A minibinder against an OB domain-containing protein from Thermofilum sp.

The starting design is a helical minibinder of 94 residues that lies against its target, an OB domain-containing protein from Thermofilum sp., mainly through helices 2, 4 and 5.

Target sequence: MSVDVGRVHVRLLPREFEKIAVVDRGAVVDFELEIGPLTLKLRRVRVAGALTGVERRGSMVEALLSDGVSSARVRAWNQAADALLGLKQGEFVEVLGNLRVYRGELYVAASVVRRIGSEGFNAYVKLLERDRRVLSALHARKEESGPQPVPTR

Starting design: SVDEFVNDEDDEGLTADDLYDKLKKLQIDMDKKGKTPTLDDAKKIVKYLEKKTKDNPNPAYVLAQLLIYVLFSGDVSDDAYDYIMKVIYKLLEQ

Predicted starting complex, target first:
């Protein structure tokens, strides 16, 4: 059984963004992340971190979310842009959206922006660890071909 | 709410896509209210999804995928998580 993650906003940390491979397939750009022996094809993502750097460029707002190791780039328009502008630098934020690349820059095109606080960030990391345990368990069962054989009668 | 989710009587003939859409709406509603599904909530969700997937050509596969979605899309209590993972593992043995 393979896991179809195309319907979920896959939880990521900012430090994982530098590990995302941008694969140009002509009409489509794919985003791939290796997690152990698994390669995930990403589209919908969520990312959380401390808000660092917020810049308005016309109708677009660009921000960085830091996990203390690296930063993820977020770009937002409309209500999501307003939400980013309403936050203070250093606040912990969770962003849901789609991965995009523009002029070689990987970013999340934000659809939802939420202030979560430091405790919310800790909970986010716990949920991310749960996600990775689920993926590992499902991959291991696929490799083992399921449960032990039963005798044919 | 979870009670509204499992008691929606206009839900006859739902496809897998319909079920994903219902789960997405539930997750959005619970996030707005700051609520985390409890163990009791998880049992209600599993029972409902079992009922709605039993006539699918591959019900164990579809149910497992829906439950994985539940775990990935939002938070659940520790007890709810353990229960749902137990169900997923059992489905994968089929």
């Amino acid at each position: 059984m393979s896991v179809d993650v195309g319907r979920v906003h896959v939880r990521l940390l900012p430090r994982e963004f530098e590990k995302i491979a941008v694969v140009d397939r002509g009409a489509v750009v794919d985003f791939e992340l290796e997690i152990g022996p698994l390669t995930l094809k990403l589209r919908r993502v969520r990312v959380a971190g401390a808000l660092t750097g917020v810049e308005r460029r016309g109708s677009m707002v660009e921000a960085l979310l830091s996990d203390g190791v690296s930063s993820a780039r977020v770009r937002a328009w409309n209500q999501a842009a307003d939400a980013l502008l309403g936050l203070k630098q250093g606040e912990f934020v969770e962003v849901l959206g789609n991965l995009r690349v523009y002029r070689g820059e990987l970013y999340v095109a934000a659809s939802v922006v939420r202030r979560i606080g430091s405790e919310g960030f800790n909970a986010y990391v716990k949920l991310l660890e749960r996600d990775r345990r689920v993926l590992s368990a499902l991959h291991a069962r696929k490799e083992e071909s399921g449960p032990q054989p039963v005798p044919t009668r | 709410s979870v009670d509204e989710f499992v008691n929606d009587e206009d839900d006859e003939g739902l496809t897998a896509d319909d079920l994903y859409d219902k789960l997405k709406k539930l997750q959005i509603d619970m996030d707005k209210k700051g609520k985390t599904p409890t163990l009791d909530d998880a049992k209600k969700i599993v029972k409902y999804l079992e009922k709605k997937t039993k006539d699918n050509p591959n019900p164990a596969y579809v149910l497992a995928q829906l439950l994985i979605y539940v775990l990935f899309s939002g938070d659940v209590s520790d007890d709810a998580y353990d229960y749902i993972m137990k169900v997923i593992y059992k489905l994968l043995e089929q």

Helix 2 forms salt bridges with target Arg7 and Arg114. Helix 4 meets the target's N-terminal segment and a nonpolar patch around Val8, Val134 and Leu135, while helix 5 follows the target helix from Arg130 to Arg141. All structures and outcomes here come from computed models, not measurements. Each trial alters the working design, the best binder so far.

1. Tyr89Glu + Glu93Asn replaces a ring resting on target Ala137 and an acid grazing target Arg141. Predicted affinity is about the same, and the starting design stays. Glu89 finds no steady partner and Asn93 remains peripheral, suggesting that the lost contact contributes little.

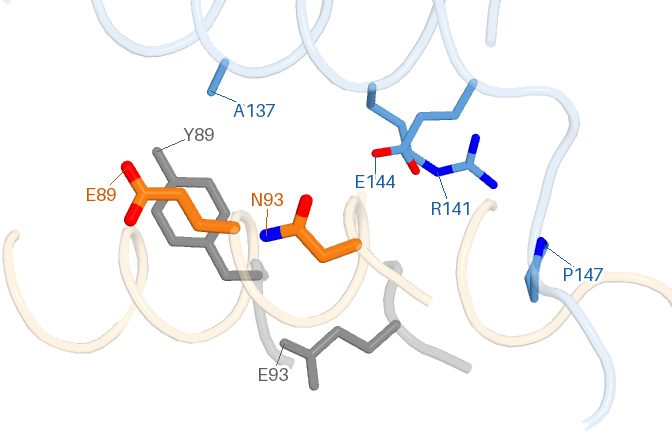
Tyr89Glu + Glu93Asn near target Ala137 and Arg141, with old side chains gray, new ones orange and target residues blue. These views use one predicted model apiece and draw its polar contacts as dashes; a bond that most other predictions lack is treated as absent in the text.

2. Asp17Ser + Phe72Tyr alters an acid paired with target Arg7 and a ring seated among target Val5, Val8, Asp131, Val134 and Leu135. The variant comes out far behind in the prediction and is dropped. It cannot be placed reliably on the target. Losing the salt bridge or crowding a hydroxyl into a largely nonpolar site could be responsible.

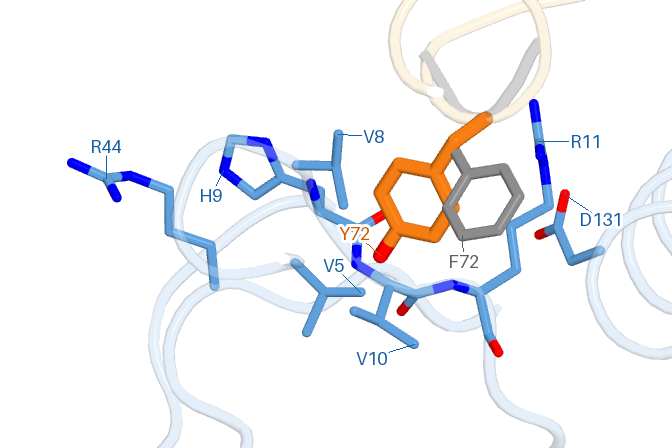
Phe72Tyr, laid onto the working design's pose, near target Val5, Val8 and Asp131.

3. Asp31Phe exchanges the helix 2 partner of target Arg114 for an aromatic residue. The substitution is predicted to stabilize the complex greatly and enters the working design. Phe31 lies against target Arg46, Glu94, Leu96, Val112 and Arg114, with a backbone hydrogen bond to the last. Covering this strand surface, including the aliphatic parts of its charged residues, probably outweighs the salt bridge.

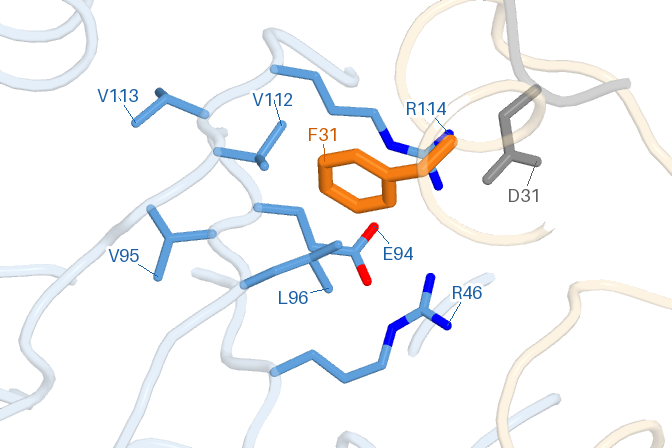
Asp31Phe among target Arg46, Glu94, Leu96, Val112 and Arg114.

4. Leu92Tyr enlarges a helix 5 residue touching target Met1 and Arg141. The prediction is essentially unchanged, so Leu92 stays. Tyrosine keeps both contacts, reaches target Leu138 and hydrogen-bonds to the Met1 backbone, but these additions bring no evident benefit.

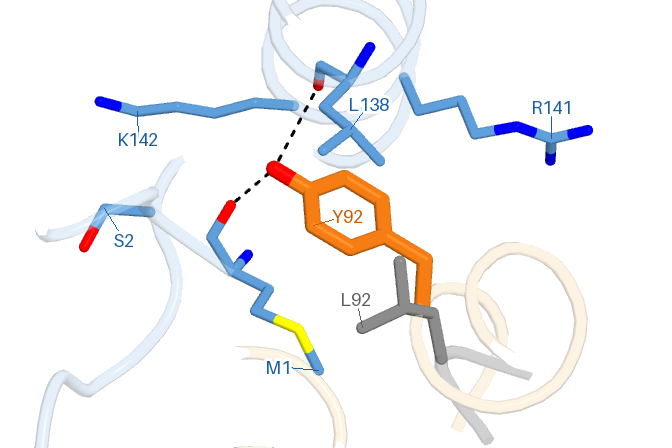
Leu92Tyr beside target Met1, Leu138 and Arg141.

5. Ile28Leu + Asp78Gln changes a residue skimming target Leu96 and Val112 and an acid paired with target Arg130. The variant comes out level in the prediction and is not kept. Leu28 remains marginal, while Gln78 hydrogen-bonds to Arg130, which may compensate for the salt bridge.

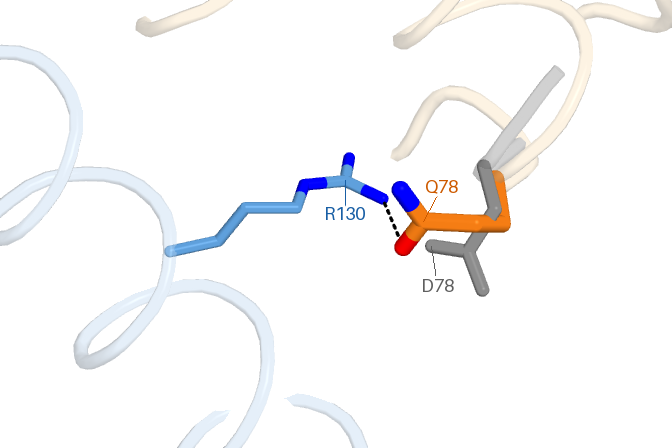
Asp78Gln beside target Arg130.

6. Phe31Lys + Tyr61Lys replaces the ring covering the target strands and another resting on target Met1. Predicted affinity is far lower, and the working design stands. No dependable binding geometry emerges. A positive charge near target Arg46 and Arg114 is a plausible cause, although this trial does not separate the substitutions.

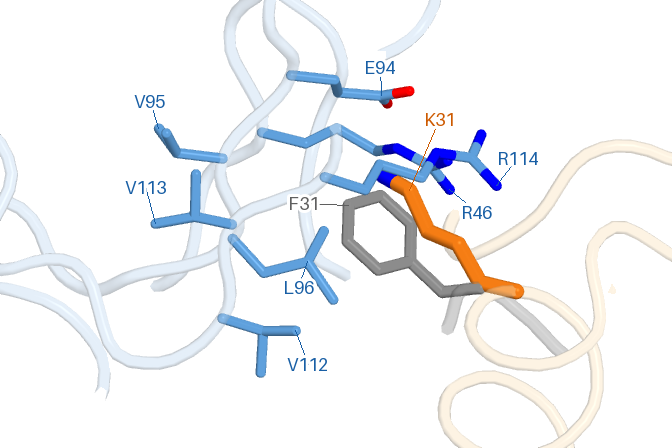
Phe31Lys, laid onto the working design's pose, near target Arg46, Leu96 and Arg114.

7. Lys32Phe + Phe72Trp alters a contact with target Val112 and the ring against target Val8, Asp131, Val134 and Leu135. The pair is predicted to destabilize the complex greatly and is set aside. Both residues keep their partners and Trp72 adds target Val10, but the binder loses contacts elsewhere with target Met1, Ser2 and Arg46. The bulkier indole may shift how the binder sits.

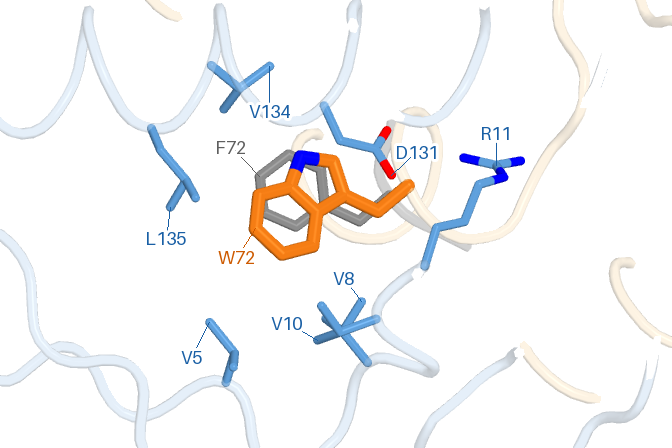
Phe72Trp among target Val8, Val10, Val134 and Leu135.

8. Lys24Tyr + Ile28Thr removes a positive charge near target Arg44 and shrinks the residue skimming target Leu96 and Val112. Predicted affinity hardly moves, and neither is retained. Tyr24 meets target His9 and Thr28 settles against Val112. Polar contacts form and break elsewhere, perhaps cancelling out.

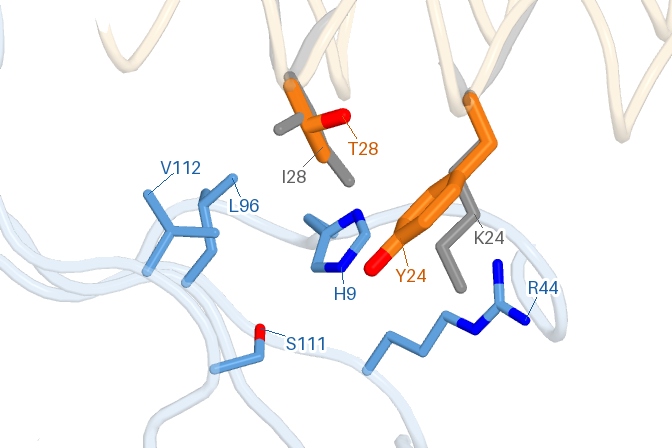
Lys24Tyr + Ile28Thr near target His9, Arg44, Leu96 and Val112.

9. Tyr61Lys + Tyr81Phe changes one tyrosine lying on target Met1 and another on target Arg130 and Val134. This variant comes out ahead in the prediction and becomes the working design. Lys61 has no persistent target contact, and Phe81 keeps both partners. A less polar ring may suit that surface, but the contacts do not explain the gain or show which substitution supplies it.

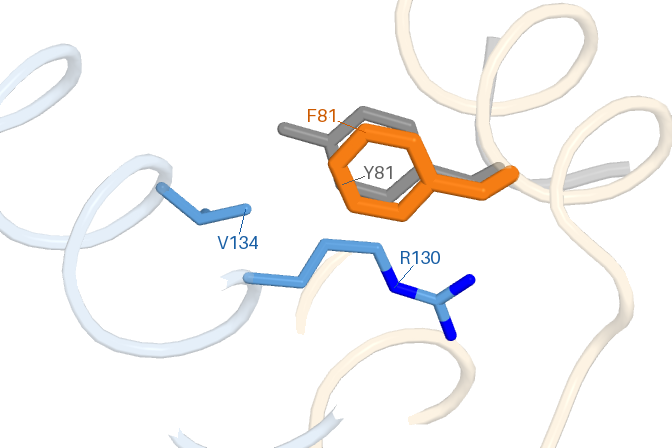
Tyr81Phe against target Arg130 and Val134.

10. Tyr20Gln replaces a helix 2 ring lying against target Arg7. Predicted affinity is lower, so Tyr20 stays. Glutamine still touches Arg7, while binder Leu92 loses contact with target Arg141. An aromatic face probably supports arginine better than a flexible amide does.

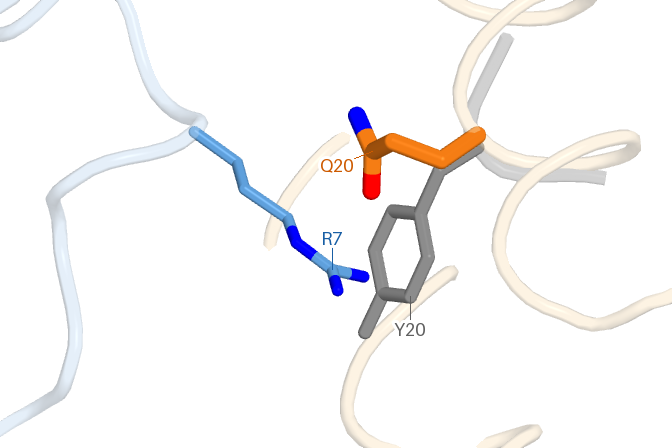
Tyr20Gln beside target Arg7.

11. Phe31Arg substitutes the ring that spans target Arg46, Glu94, Leu96, Val112 and Arg114. The variant falls far behind in the prediction and is discarded. Its placement on the target is uncertain. Losing nonpolar packing and approaching two arginines likely cost more than pairing with Glu94 could return.

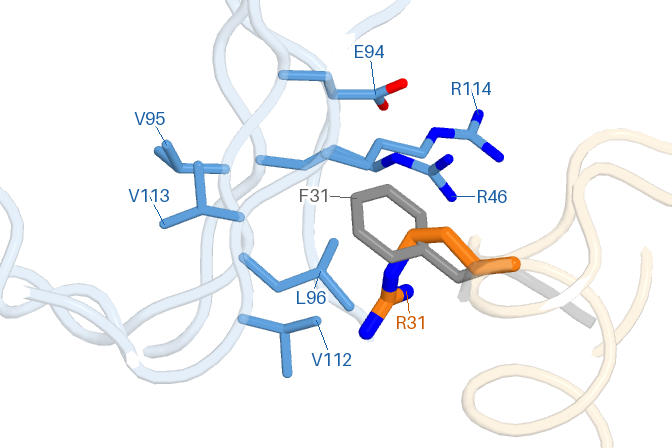
Phe31Arg, laid onto the working design's pose, near target Arg46, Glu94 and Arg114.

12. Asp17Ala + Phe31Ala trims the acid paired with target Arg7 and the ring on the target strands. Predicted affinity is much lower, and the working design is unchanged. Ala17 scarcely reaches Arg7, and Ala31 retains only target Leu96 and the backbone hydrogen bond to target Arg114. Uncovering the strands probably matters, though the lost salt bridge may contribute.

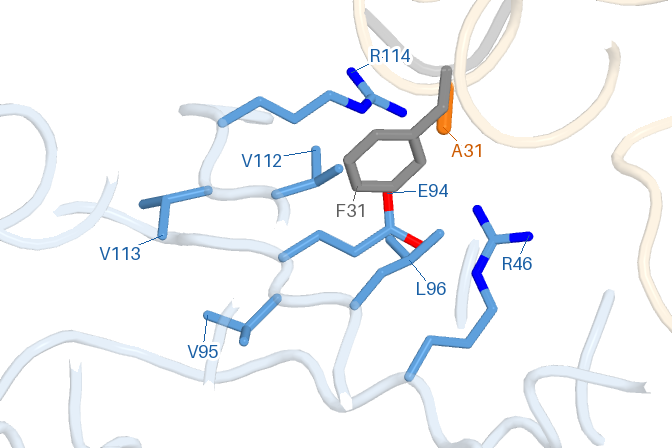
Phe31Ala near target Leu96, Val112 and Arg114.

13. Phe31Leu puts an aliphatic side chain in place of the same strand-covering ring. It is predicted to destabilize the complex greatly, so Phe31 remains. Leucine touches target Leu96 and Arg114 but misses Arg46, Glu94 and Val112, and binder Asp75 loses its salt bridge to Arg114. Hydrophobicity alone seems insufficient without the ring's breadth.

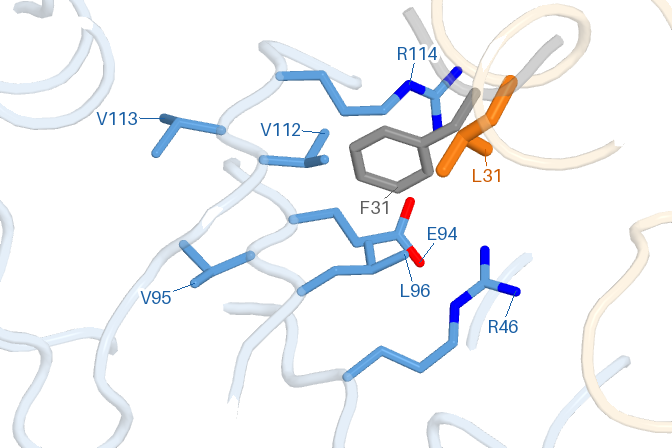
Phe31Leu among target Arg46, Glu94, Leu96, Val112 and Arg114.

14. Phe81Glu + Tyr89Gly replaces a ring on target Arg130 and Val134 and another brushing target Ala137 and Arg141. The pair comes out behind in the prediction and is dropped. Glu81 keeps Arg130 but loses Val134, and Gly89 only grazes Arg141. Reduced nonpolar contact may be the cause, and glycine may also loosen helix 5.

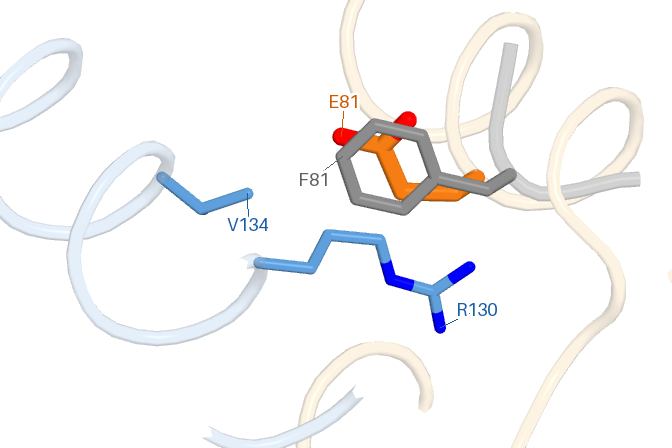
Phe81Glu beside target Arg130 and Val134.

15. Phe72Leu + Glu93Asp shortens the residue against target Val8, Asp131, Val134 and Leu135 and the acid just reaching target Arg141. Predicted affinity is higher, and both join the working design. Leu72 keeps all its partners except Leu135, while Asp93 forms a salt bridge with Arg141. An easier fit, the new ion pair or both could account for the gain.

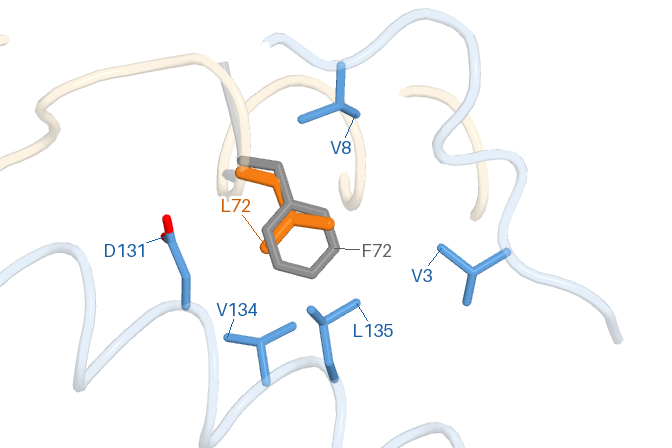
Phe72Leu among target Val8, Asp131, Val134 and Leu135.

16. Lys24Gln neutralizes the positive charge close to target Arg44. The prediction shows no appreciable change, and Lys24 stays. Gln24 makes only glancing contact with target Arg7, His9 and Arg44, so the like charges probably carry little penalty.

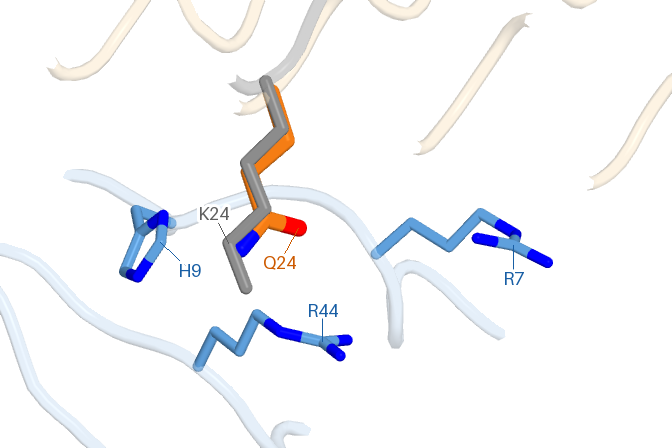
Lys24Gln near target Arg7, His9 and Arg44.

The best design overall is that of trial 15, carrying Asp31Phe + Tyr61Lys + Phe72Leu + Tyr81Phe + Glu93Asp. It comes out far ahead of the start in the prediction, with a confidently modelled interface.

Final design: SVDEFVNDEDDEGLTADDLYDKLKKLQIDMFKKGKTPTLDDAKKIVKYLEKKTKDNPNPAKVLAQLLIYVLLSGDVSDDAFDYIMKVIYKLLDQ

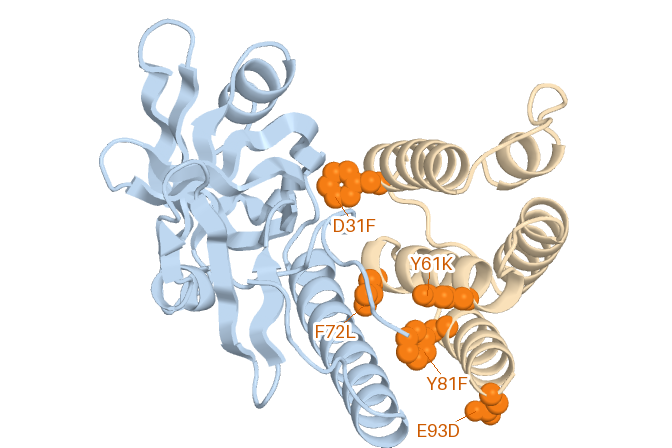
The final complex, with the target pale blue, the binder pale orange and side chains that differ from the start as orange spheres.

Against this target, the predictions most clearly favor a broad aromatic side chain at binder position 31, covering the strands around target Leu96 and Val112. They also favor a ring at 20 against target Arg7 and, on evidence from paired substitutions, phenylalanine at 81 and a moderately sized nonpolar residue at 72, both meeting target Val134. Binder acids at 17, 75, 78 and 93 pair with target arginines around these contacts, although none is tested alone. Binder positions 24, 28, 78, 89 and 92 tolerate some variation. The predictions argue against charged or smaller residues at 31 and glutamine at 20 and, less certainly, against anything larger than phenylalanine at 72, an acid at 81 or glycine at 89.